Single substitutions in a minibinder against a curlin associated repeat-containing protein

The target was a curlin associated repeat-containing protein with the sequence: MKKLLSLAMVLATGALFAQNTNNSYQNGFFNDVTVTQMGINNSSNVNQDGTFYGAGNGGDDNMATINQTGLLNSSDVSQQGNRNIGTVDQLGWGNDATQDVGVGNAEDNMASADQTGGLNTSMQRQRFDNNNASVTQIGTGFLGYGNNYARQNQSSGADGVAGSTATIYQMGTDNRSVQRQRGSNNDATAVQSGANNWSRERQTSVAGGLYASTSLVIQSSATDGHRADVTQNSTGAANSSIVLQGDLLGFGGNSAIVNQDAIGSGNASLVVQFGRNTATINQTGM

The starting minibinder had the sequence: DDDDDDNEEILGVMFKVFVYEGILAKNGGDDEEAQRFLREYLEKARPLIKRRRRRRRERFERED

Folding the sequences together gives this model.
Amino acid sequence: MKKLLSLAMVLATGALFAQNTNNSYQNGFFNDVTVTQMGINNSSNVNQDGTFYGAGNGGDDNMATINQTGLLNSSDVSQQGNRNIGTVDQLGWGNDATQDVGVGNAEDNMASADQTGGLNTSMQRQRFDNNNASVTQIGTGFLGYGNNYARQNQSSGADGVAGSTATIYQMGTDNRSVQRQRGSNNDATAVQSGANNWSRERQTSVAGGLYASTSLVIQSSATDGHRADVTQNSTGAANSSIVLQGDLLGFGGNSAIVNQDAIGSGNASLVVQFGRNTATINQTGM
Amino acid sequence: DDDDDDNEEILGVMFKVFVYEGILAKNGGDDEEAQRFLREYLEKARPLIKRRRRRRRERFERED
Repeated sequence: MKKLLSLAMVLATGALFAQNTNNSYQNGFFNDVTVTQMGINNSSNVNQDGTFYGAGNGGDDNMATINQTGLLNSSDVSQQGNRNIGTVDQLGWGNDATQDVGVGNAEDNMASADQTGGLNTSMQRQRFDNNNASVTQIGTGFLGYGNNYARQNQSSGADGVAGSTATIYQMGTDNRSVQRQRGSNNDATAVQSGANNWSRERQTSVAGGLYASTSLVIQSSATDGHRADVTQNSTGAANSSIVLQGDLLGFGGNSAIVNQDAIGSGNASLVVQFGRNTATINQTGM
Repeated sequence: DDDDDDNEEILGVMFKVFVYEGILAKNGGDDEEAQRFLREYLEKARPLIKRRRRRRRERFERED
């Protein structure tokens, strides 16, 4: 503690380039921001602003909590609606988190990002209501190097309807996961361990509708990453997809493509791959 | 891949940052030469990391 505090005091005298910075702007009622920064050159920006072109009546009861420990971490949280909750926890160096919630009256969304290590990137976007987004990134390389990339883009599609749930967990290096959800009640989960895994999950259901899709992607690699691409449309029935990809004797590089279109009846798919294999699944439920 | 090239340069610079940070933590922060090098390497790291961040955020906007 004394040695770490002494280092911080010395660097604080090194002009503006060494400082932590925060810009928080609140324009509305009963918003809450808590930013805690420990270290050097951490940057935070929070915008809880209900002003929007047109009606502009959001900006109330939002909560943002940012904790940054280390070097050169960056967090940018924008909440333009009501009762949105955002949390960002960064421990390490060069981590970057963005939460972009609402343009106007987005309500009751939740986003959390938890980054440990170095150079992890998280980008979460939520539109309309009731979406839940979670990212956990743990770098396991030299000096905690991660370079894990997570992106979640959620839109319930209408006011007052249920949103979707998106979960990304990455432990390792150079993993990439992208989740895109439109409509209500979709559930996407990606779990990546090791290196160079790539996943994409795209789900579309009717806003406020009866049917939705569930996707689970689990990838574990040593060096040769796995690739999974899941696309699900739930207009008249539900879809479910599970993709499990692992190495065989230390060799990886599996590829899976799953396309499900539930127009009148549902689809279910399970893909399990060990080694270096290719699977393409196309299902249309009429 | 351009990201891979930048990441190796950034990691190299950050290694130096952590080396001098460790020296200062061990010596109680009163090594002026180590303080100078730490500052110099942090100033080298900052623009590289900021440029990488900007590129990734621009890709996010294009893909939506």

All structures and outcomes described here were computed predictions, and none was tested experimentally.

The first step made the substitution E63D near the end of the binder's second helix, where E63 lay against target R151 and formed a salt bridge with it. The variant was predicted to bind no differently from the parent, meaning the best design so far, which was replaced only when a variant improved on it. The shorter D63 held no lasting contact, but binder D4 gained a hydrogen bond to target N147 and binder R39 met target L16, possibly offsetting the loss.

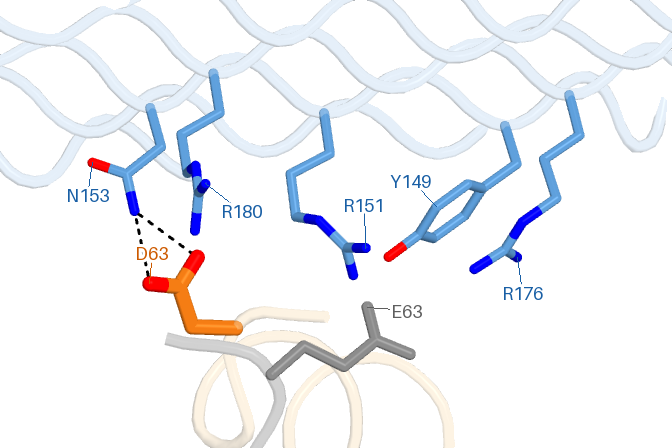
E63D with target Y149, R151, N153, R176 and R180; the old side chain is gray, the new one orange and the target residues blue. These views use one predicted model apiece and draw its polar contacts as dashes; the text goes by what most predictions agree on, which may be fewer bonds.

The second step placed M14V in the first helix, where M14 rested on target W93. Predicted binding was on par with the parent. V14 kept W93 and also reached target L71, suggesting that a smaller hydrophobic residue could serve this patch, although binder F60 and D64 lost their contacts with target R125.

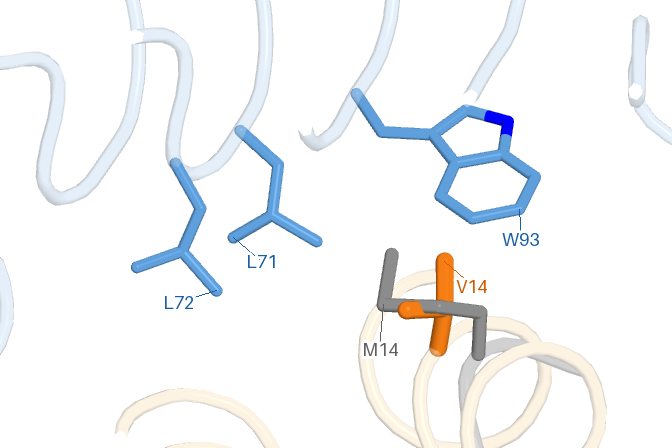
M14V with target L71, L72 and W93.

R52F replaced a second-helix arginine that lay against target L119 and hydrogen bonded to its backbone and to target N147. The model estimated that binding did not change. F52 packed against both residues, so nonpolar contact may have compensated for the hydrogen bonds. Nearby contacts also shifted, with binder F60 and E61 releasing target R125 and F60 meeting target Y149.

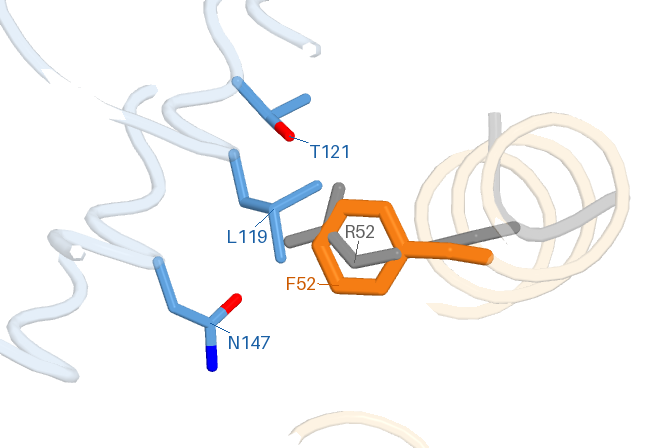
R52F with target L119, T121 and N147.

G29V added a side chain in the loop between the binder's helices, where G29 only grazed target V10. With this substitution, engagement was expected to be preserved. V29 merely brushed target L7 and V10, probably burying too little surface to matter.

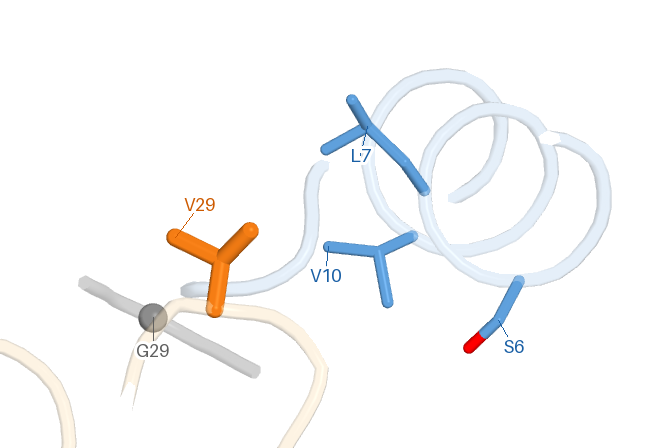
G29V with target S6, L7 and V10.

The fifth step, I10M, altered a first-helix residue seated against target W93 and L119. The computed verdict was an impaired binder. M10 touched the same residues, and binder R46 and R53 even gained hydrogen bonds to the target backbone, so the contacts did not explain the result. The compact, branched isoleucine may have fitted this surface better than a flexible methionine.

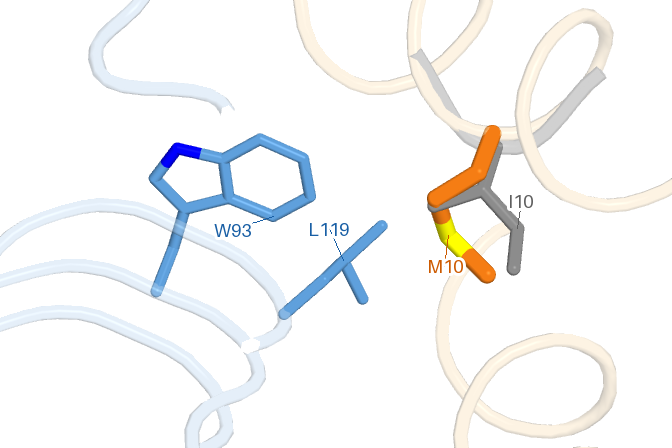
I10M with target W93 and L119.

K26A removed a first-helix lysine that had no persistent contact with the target. The binder bearing it was predicted to engage as tightly as the parent. A26 likewise found no partner, suggesting that the charge here contributed little.

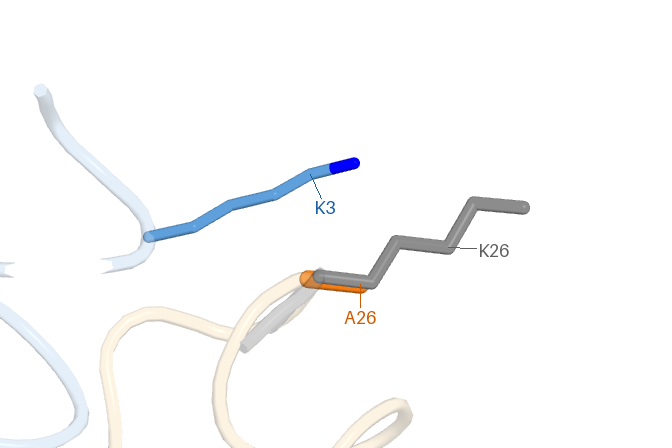
K26A with target K3.

N7T changed a residue early in the first helix that leaned on target Y145. The variant was no different from the parent in modelled binding. T7 retained Y145, which either small polar side chain seemed able to cover. Elsewhere, binder I49 gained contact with target W93, while binder R52 lost its hold on target L119.

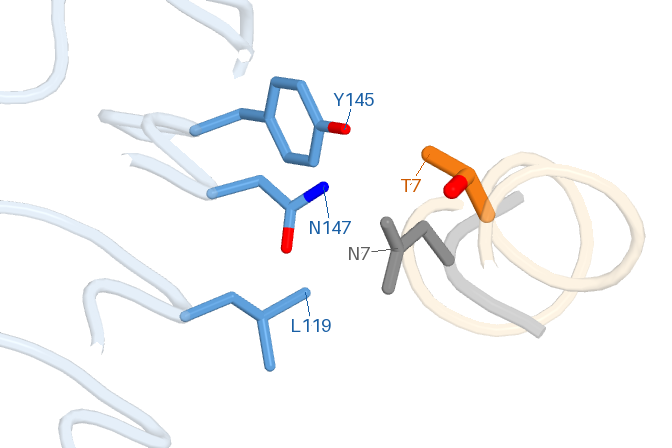
N7T with target L119, Y145 and N147.

The eighth step, R56K, exchanged one basic residue for another in the second helix, where R56 hydrogen bonded to target N147. The prediction was a better binder than the parent, and this variant became the new parent. K56 lay against target T121 instead, and the salt bridge from binder D64 to target R125 disappeared. Since the charge was conserved, the gain may have come from a better fit of the slimmer lysine against the strand carrying T121.

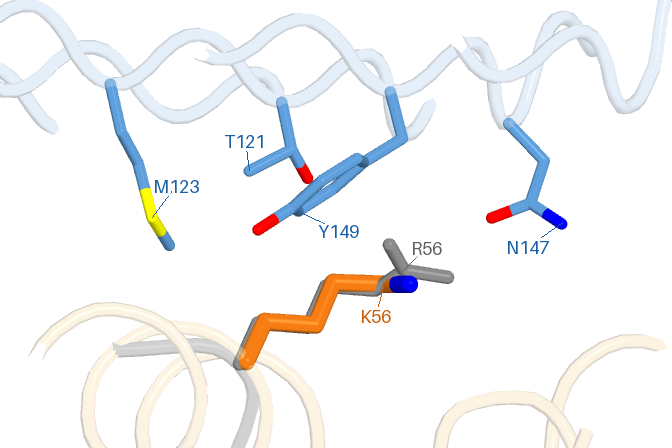
R56K with target T121, M123, N147 and Y149.

On this background, F60L replaced a second-helix aromatic ring that rested across target M123, R125 and R151. The model estimated that binding diminished. L60 made only a backbone hydrogen bond to R151. In addition, binder K56 left target T121, and binder R57 lost both its salt bridge to target D76 and its contact with M123. Leucine may have sat poorly on these strands and unsettled the neighbouring turn of the helix.

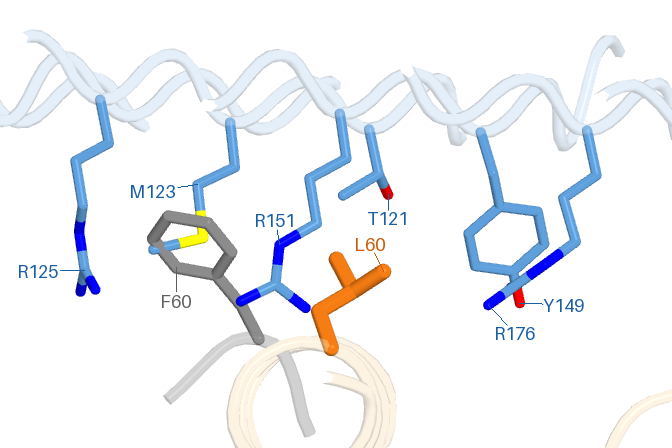
F60L with target T121, M123, R125, Y149, R151 and R176.

A25E introduced an acid at a first-helix position with no stable target contact. Engagement was predicted to be preserved. E25 also stayed clear of the target, which probably explained the tolerance. Binder R59 came near the similarly charged target R176 without evident cost.

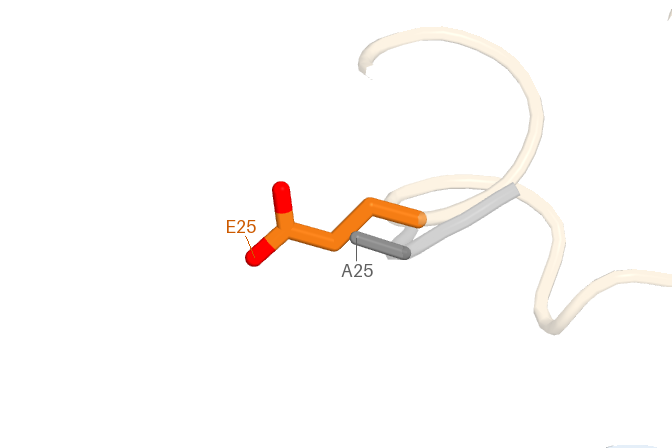
A25E, with no target residue close enough to be drawn.

R39E reversed the charge of a second-helix residue that lay against target F17. The computed verdict was an equivalent binder. E39 made no sustained contact, which suggested that the interaction between this position and F17 was dispensable.

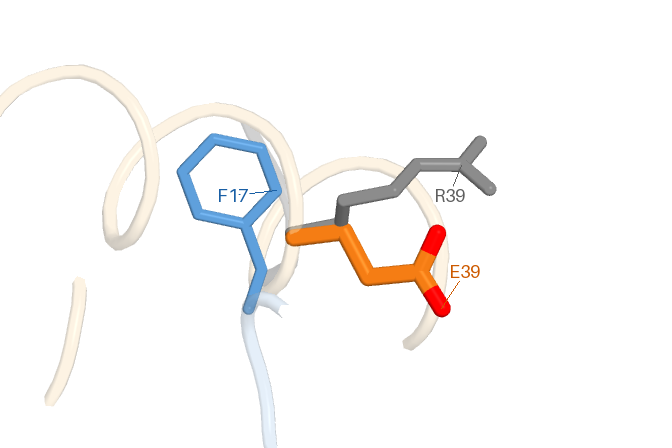
R39E with target F17.

D64Q neutralized the side chain of the binder's C-terminal residue, which in this parent formed a salt bridge with target R151. The variant was predicted to engage as tightly as the parent. Q64 hydrogen bonded to target R125, while binder E63 lost its salt bridge to target R176. Farther away, binder N7 gained a hydrogen bond to target N147, and binder L11 traded target Y145 for F142 and L143. These gains and losses may have roughly cancelled.

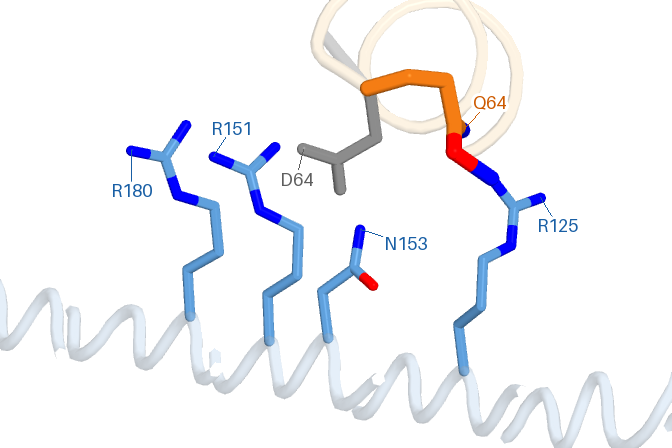
D64Q with target R125, R151, N153 and R180.

E61D shortened a second-helix acid that was paired with target R125. Modelled binding was no different from that of the parent. D61 kept the salt bridge, so the long arginine could apparently reach either acid. Binder R59 again approached target R176.

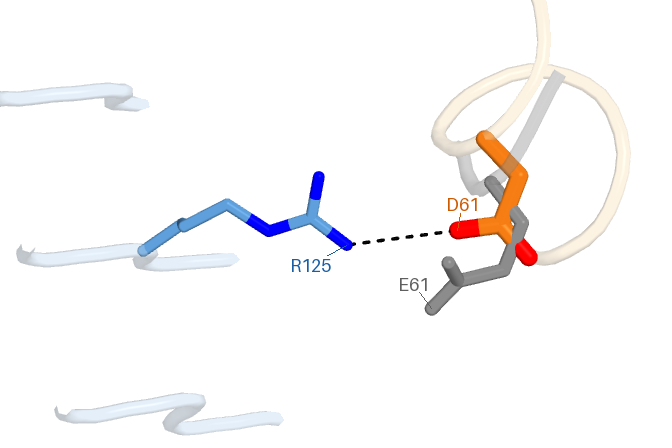
E61D with target R125.

R39F returned to the binder arginine beside target F17, this time with an aromatic side chain. The variant was predicted to be on par with the parent. F39 settled against target G14 and A18 instead of F17, and binder R59 once more neared target R176. With basic, acidic and aromatic residues faring alike, position 39 appeared to be peripheral.

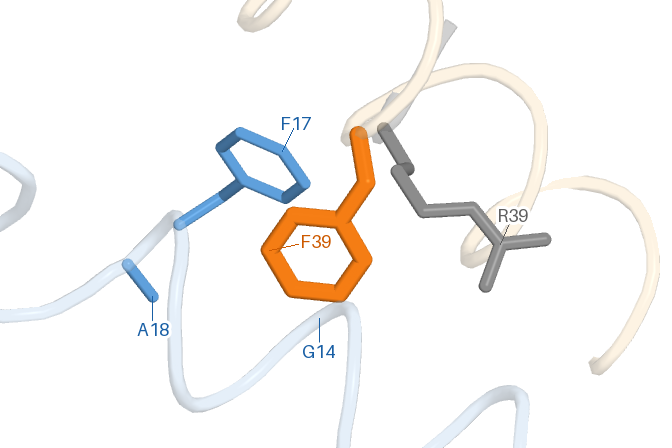
R39F with target G14, F17 and A18.

F60A reduced the binder side chain lying across target M123, R125 and R151 to a methyl group. The model estimated that this boosted binding, and the substitution was kept. A60 still touched M123 and R151, though not R125, and binder E63 no longer packed against R151 but was salt bridged to it. The contacts of binder K56 and R57 that had been lost with leucine survived. Size alone could not explain why alanine fared better than phenylalanine and leucine worse. One possibility was that alanine let the helix seat closely, while a flat ring was accommodated more easily than a branched side chain.

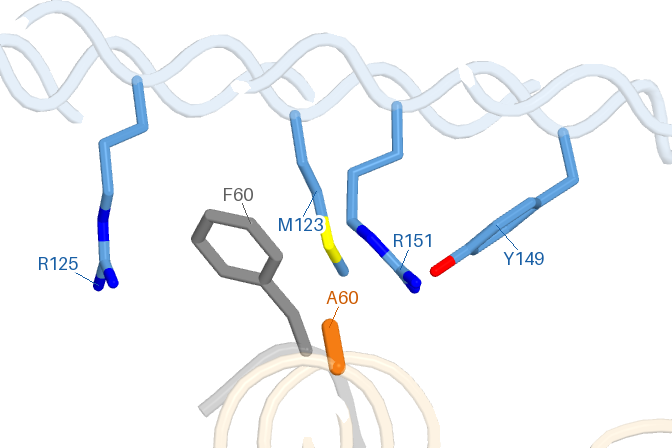
F60A with target M123, R125, Y149 and R151.

The best design overall carried R56K and F60A, had a confidently modelled interface and was predicted to bind better than the starting minibinder. Its sequence was: DDDDDDNEEILGVMFKVFVYEGILAKNGGDDEEAQRFLREYLEKARPLIKRRRRRKRERAERED

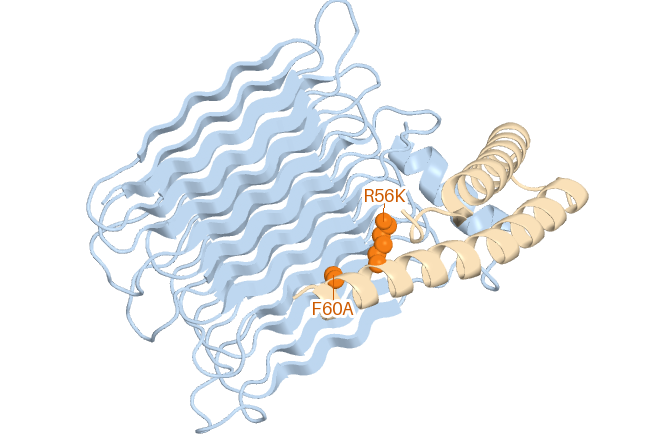
The final complex, with the target pale blue, the binder pale orange and the side chains changed by R56K and F60A as orange spheres.

Taken together, the predictions favored a binder that presented hydrophobic side chains to the target's loops and charged ones to its strands. In the first helix, binder I10, L11, M14 and F18 gathered around target W93, with binder F15 on target F142. In the second, binder L42 met target F17 and I40, while binder R46 and I49 covered target L72. Of these positions only 10 and 14 were varied: isoleucine was preferred to methionine at 10, and valine served as well as methionine at 14. The roles of the others were inferred from the modelled structure alone.

Along the strands, the favored design paired binder R53 with target D96, binder R57 with target D76 and D96, and the acidic binder residues E61, E63 and D64 with the patch formed by target R125, R151 and R176. Those acids each tolerated a mild substitution, whereas the two binder arginines were never varied. The predicted gains came from lysine at binder position 56, against target T121, and alanine at position 60, against target M123 and R151. The substitutions tried at binder positions 7, 25, 26, 29, 39 and 52 made little difference. The predictions therefore favored keeping the hydrophobic cluster and the complementary charges, using K56 and A60, and avoiding methionine at position 10 and leucine at position 60.